Interviewer: The target is bacterial NADH-quinone oxidoreductase subunit C: MTLEDIFKKLKEKFQDGVLELKIPDEKYKGDAFIMIDAKKNHAVLKYLKEEASLLFDNLLCISGVDYKDYFSVVYHLHSYTHLHKVVIKVHLQERENPKLDSAFDLWKGANWLEREIFDILGIHFSNHPDLRRILLPDDWEGYPLRKDYKTQETWHGIKVGM

The starting binder is a 67-residue minibinder: FKNQEEFFEFARRMARLKVDTMAKDKDEGEKLFQKFVNRAEDLIKQGKPFIHLAMAKIQFLRELQNQ

Where do they meet?

Designer: The binder's first helix lies against target W112, L113, E116 and a strand around C61. Its third helix meets target loops carrying L135, W140, P144 and V160. Nothing here has been made or tested, so all structures and binding effects are predictions.

Interviewer: With that binder as the reference, what's the likely effect of F10L?

Designer: Likely a gain in binding. In the first helix, leucine keeps phenylalanine's contacts with target W112 and I134, so the smaller, more flexible side chain may simply fit better. This variant becomes the reference.

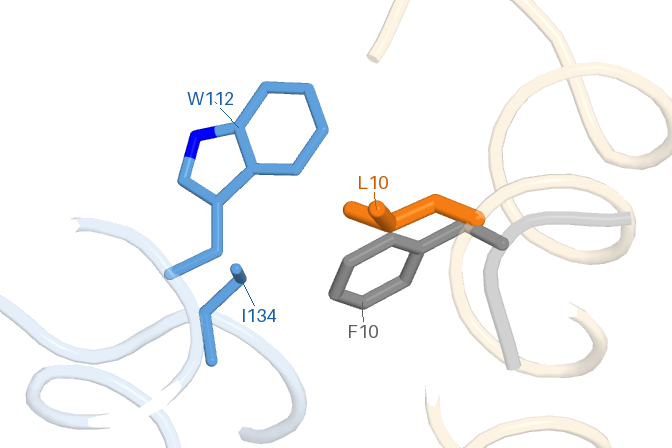
F10L beside target W112 and I134, with the old side chain gray, the new one orange and the target's residues blue. These views use one predicted model apiece and draw its polar contacts as dashes; a bond that most other predictions lack is treated as absent in the text.

Interviewer: Does M14N reduce the binder's affinity for the target?

Designer: Yes, predicted affinity decreases. Methionine reaches target W112, L113 and E116 from the first helix, while the short, polar asparagine only grazes L60, C61 and L113. Binder L10 and T21 lose contacts too, suggesting that methionine helps seat the helix.

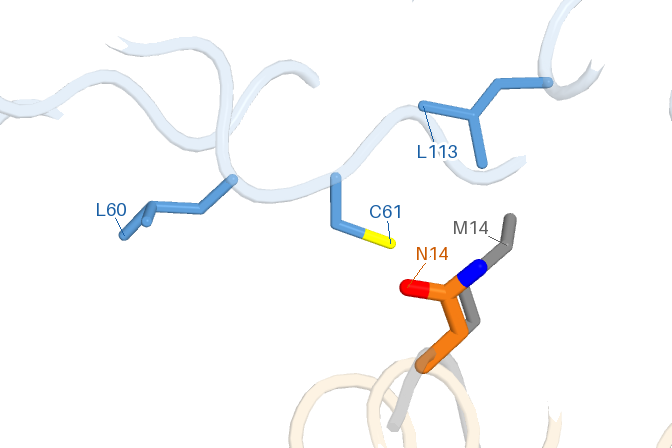
M14N near target L60, C61 and L113, with the old binder laid onto the new pose.

Interviewer: Would M55S, K57M and L61F, all in the third helix, tighten or loosen the grip?

Designer: Loosen it, in the model. S55 gains a hydrogen bond to the backbone of target V160 but gives up W140, and M57 cannot keep lysine's salt bridge to target E116. F61 adds target I120 and L145, apparently without compensating. No single edit can be blamed.

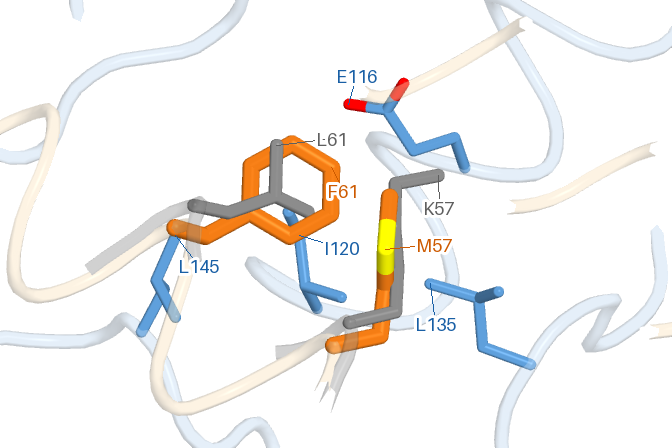
L61F and K57M with target E116, I120, L135 and L145.

Interviewer: What's the likely effect of F8L, L10F and K57Y?

Designer: Likely a loss in binding. Position 8 has no lasting target contact either way, and Y57 trades the salt bridge with target E116 for a hydrogen bond and packing. Restoring F10 undoes the earlier gain, which makes it a suspect.

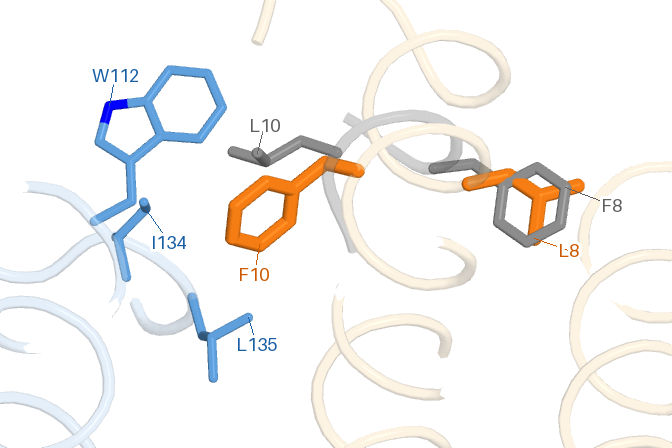
L10F and F8L with target W112, I134 and L135.

Interviewer: Do R13E, K18E and I51V reduce affinity?

Designer: No, predicted affinity holds steady, and the reference stays. Position 13 still just brushes target W112, and V51 keeps isoleucine's contacts with target P137, W140, W155 and V160. E18 replaces a salt bridge to target E116 with a nearby like charge. The contacts don't explain why that is tolerated.

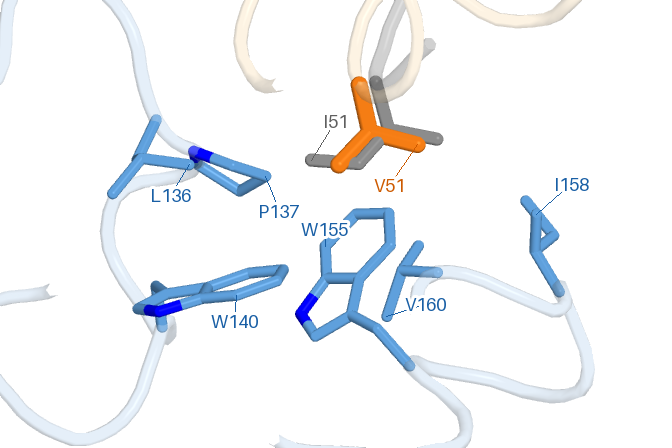
I51V among target P137, W140, W155 and V160.

Interviewer: Would M14V, K18L and M55R tighten or loosen the grip?

Designer: Loosen it greatly, by prediction. V14 and L18 hardly reach the target, and the salt bridge from position 18 disappears. R55 hydrogen-bonds to the backbone of target V160 but leaves W140. Binder L10 and T21 lose contacts as they do with M14N, hinting that position 14 contributes.

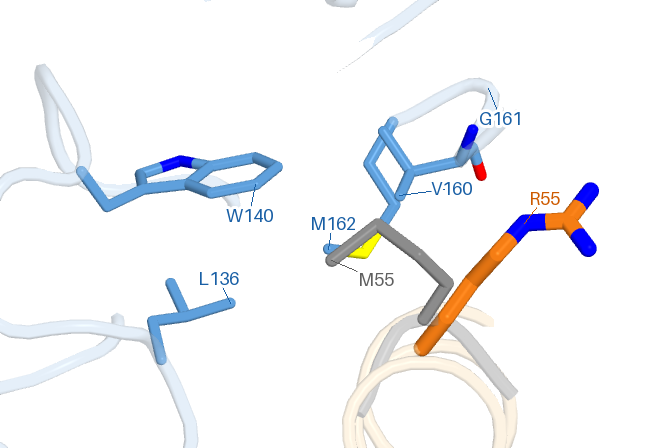
M55R near target W140, V160 and M162.

Interviewer: What should we expect from L10F, K45R and K57Y?

Designer: Likely weaker binding. Position 45, in the second helix, stays off the target, and Y57 again hydrogen-bonds to target E116. Binder M14 loses target W112, as in the other variant pairing F10 with Y57, so either aromatic residue could be responsible.

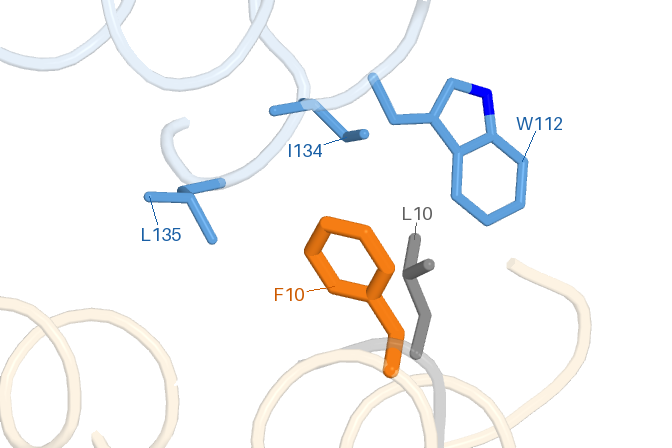
L10F with target W112, I134 and L135.

Interviewer: Do Q4K, A11L and V19A reduce affinity?

Designer: No, predicted affinity increases, and all three enter the reference. The contacts explain little: positions 4 and 19 have no consistent target partner, and L11 only skims target L135. The first helix may settle differently, since binder L61 and Q65 gain contacts while F7 and P49 lose them.

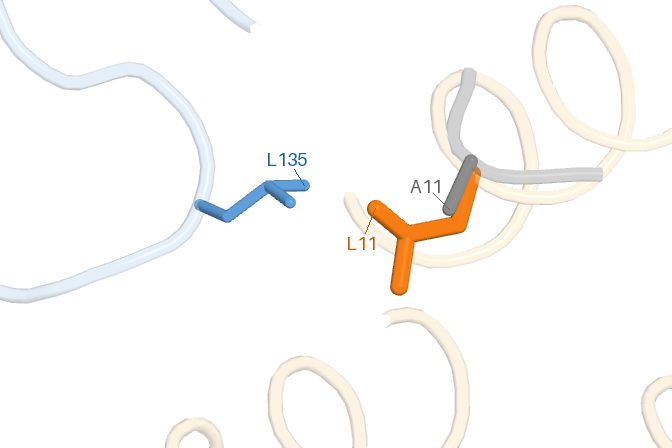
A11L near target L135.

Interviewer: Would K57Y alone tighten or loosen the grip?

Designer: Neither, likely, so it isn't kept. Like lysine, tyrosine lies against target L135, and its hydrogen bond and packing with target E116 seem to make up for the salt bridge. That points toward F10 in the earlier losses, though the reference has since changed.

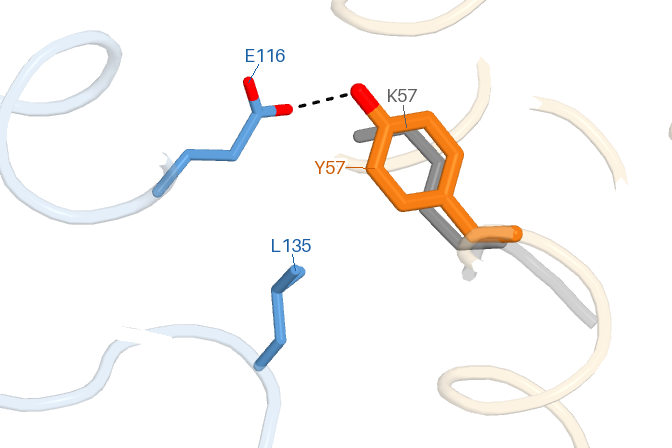
K57Y with target E116 and L135.

Interviewer: What's the likely effect of H52N?

Designer: Likely no real change, and the reference stands. Near the start of the third helix, histidine and asparagine both hydrogen-bond to the backbone of target K159, so the ring seems dispensable.

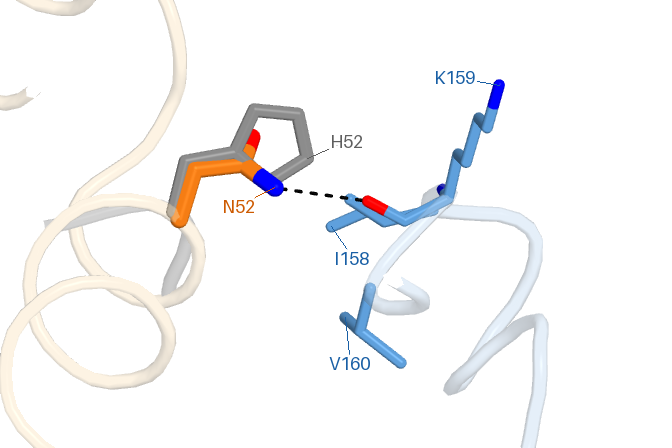
H52N beside target I158, K159 and V160.

Interviewer: Do M14I, L17F and P49R reduce affinity?

Designer: Yes, predicted affinity falls sharply. F17 settles against target L60 and C61, and R49 against I158, but I14 keeps only L113 of methionine's partners. Binder L10 again loses target I134. The edits aren't separated, but every variant replacing M14 fares worse, perhaps for want of its long, unbranched reach.

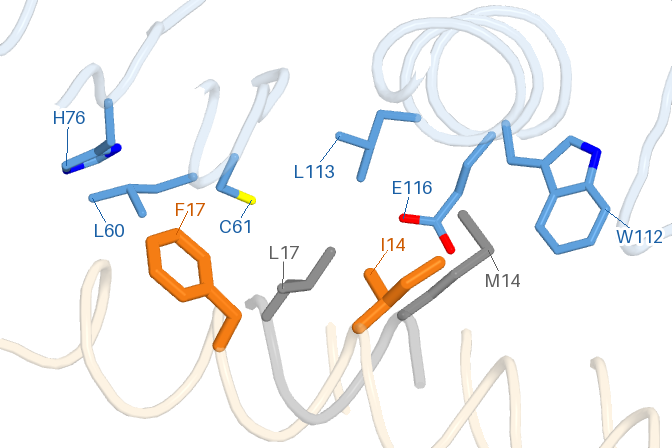
M14I and L17F with target L60, C61, W112, L113 and E116.

Interviewer: Would K4Q, H52N and K57Y tighten or loosen the grip?

Designer: Probably neither, so the reference is unchanged. Position 4 remains out of contact, while N52 and Y57 preserve polar links to target K159 and E116, much as they do separately.

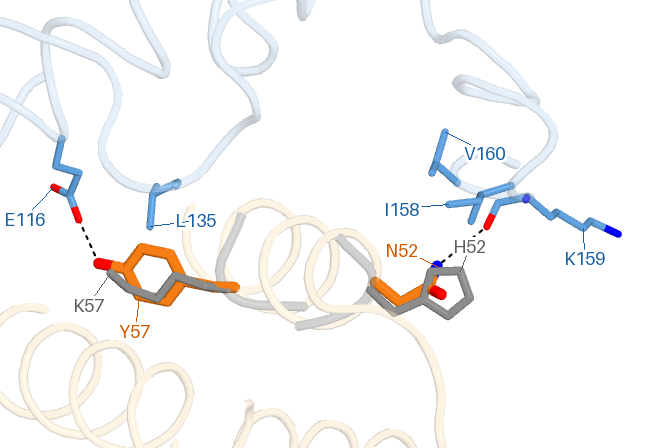
K57Y and H52N with target E116, L135 and K159.

Interviewer: What's the likely effect of P49S?

Designer: Little predicted difference, so proline stays. In the loop before the third helix, both residues only graze target I158, presumably leaving little to gain or lose.

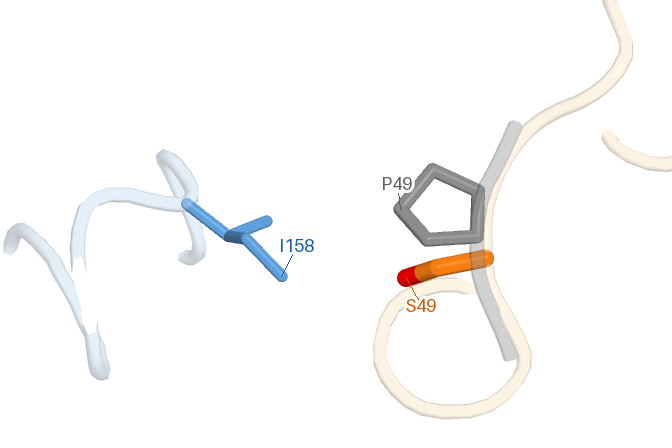
P49S near target I158.

Interviewer: Do F50K, H52N and K57Y reduce affinity?

Designer: No, computed affinity rises, and this becomes the reference. N52 and Y57 make their familiar hydrogen bonds, while binder F1 and F7 pick up target I134 and L135. F50K, at the start of the third helix, is the new ingredient, but neither residue there holds a target contact. Any benefit is probably indirect and may depend on the other edits.

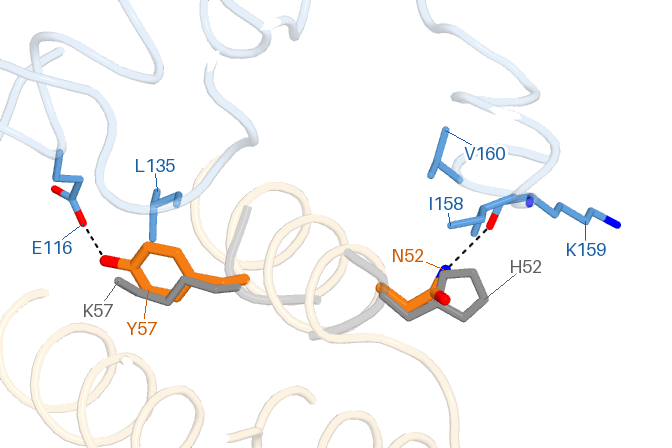
K57Y and H52N beside target E116, L135 and K159.

Interviewer: Would M22Q tighten or loosen the grip?

Designer: Neither, in the model, and it isn't adopted. Late in the first helix, glutamine rests on target S63 as methionine does and adds a hydrogen bond. That bond may merely replace one to water.

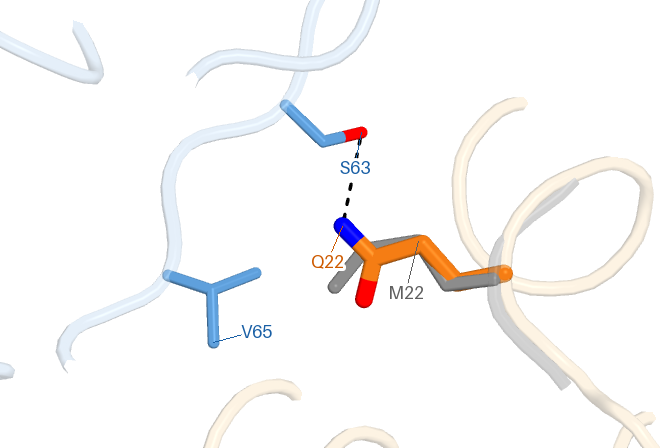
M22Q near target S63 and V65.

Interviewer: What's the likely effect of L61I?

Designer: Likely no real change, so leucine stays. Both side chains meet target L145 from the third helix, suggesting that either hydrophobic shape serves.

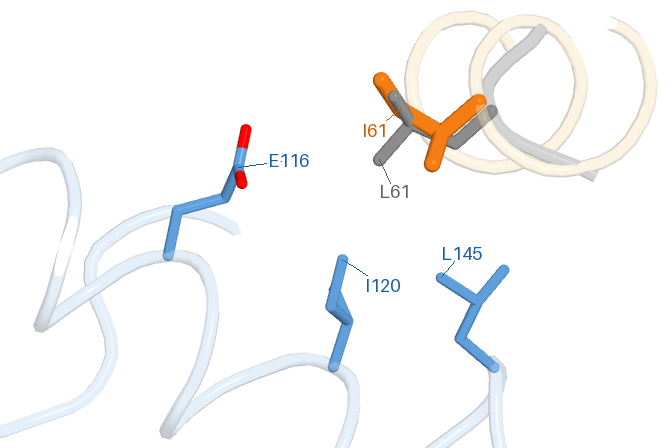
L61I with target E116, I120 and L145.

Interviewer: Does F1L reduce affinity?

Designer: No, predicted affinity is steady, and the reference holds. Leucine loses phenylalanine's contacts with target W112 and I134, so this terminal packing seems to contribute little.

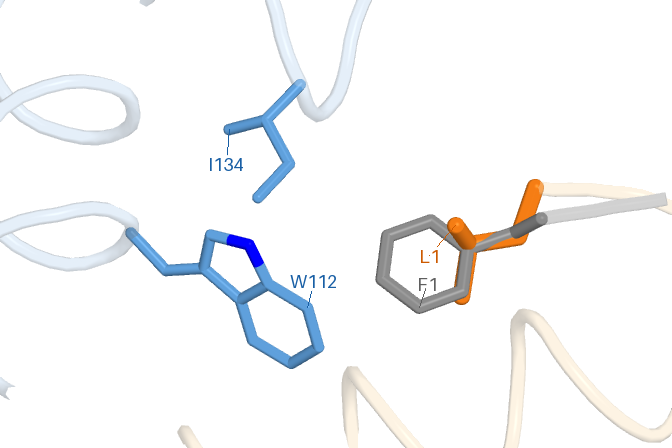
F1L near target W112 and I134.

Interviewer: Which design comes out best overall?

Designer: The one carrying Q4K, F10L, A11L, V19A, F50K, H52N and K57Y. Its interface is modelled with confidence, and it is predicted to bind far better than the start: FKNKEEFFELLRRMARLKADTMAKDKDEGEKLFQKFVNRAEDLIKQGKPKINLAMAYIQFLRELQNQ

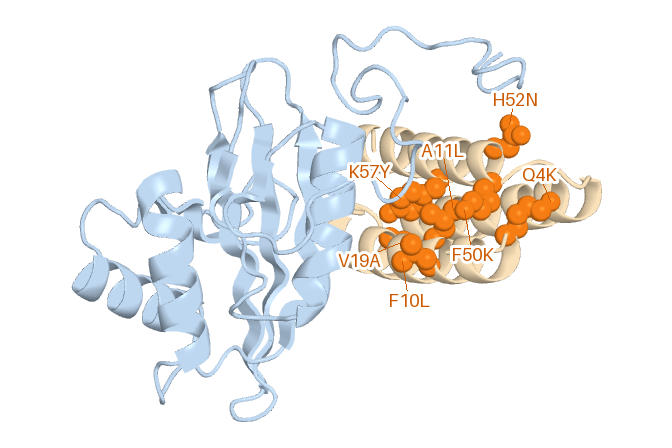
The final complex, with the target pale blue, the binder pale orange and side chains that differ from the start as orange spheres.

Interviewer: So what does this target want from a binder?

Designer: The predictions favor two helices making largely hydrophobic contact. On the first, they prefer leucine to phenylalanine at 10, against target W112 and I134, and methionine at 14, near target E116. Binder L17, K18 and T21 cover target C61, though K18's salt bridge appears expendable.

On the third, they favor hydrophobic residues at 51 and 55 against target W140, I58 against target L136 and P144, and leucine or isoleucine at 61 against L145. Position 52 suits histidine or asparagine, bonding to the target backbone, and 57 suits lysine or tyrosine, pairing with target E116. The best design also has lysine at 50, away from the target.

They argue against short or branched replacements for M14 and, less firmly because other edits accompany them, against polar or charged residues at 55 that abandon target W140.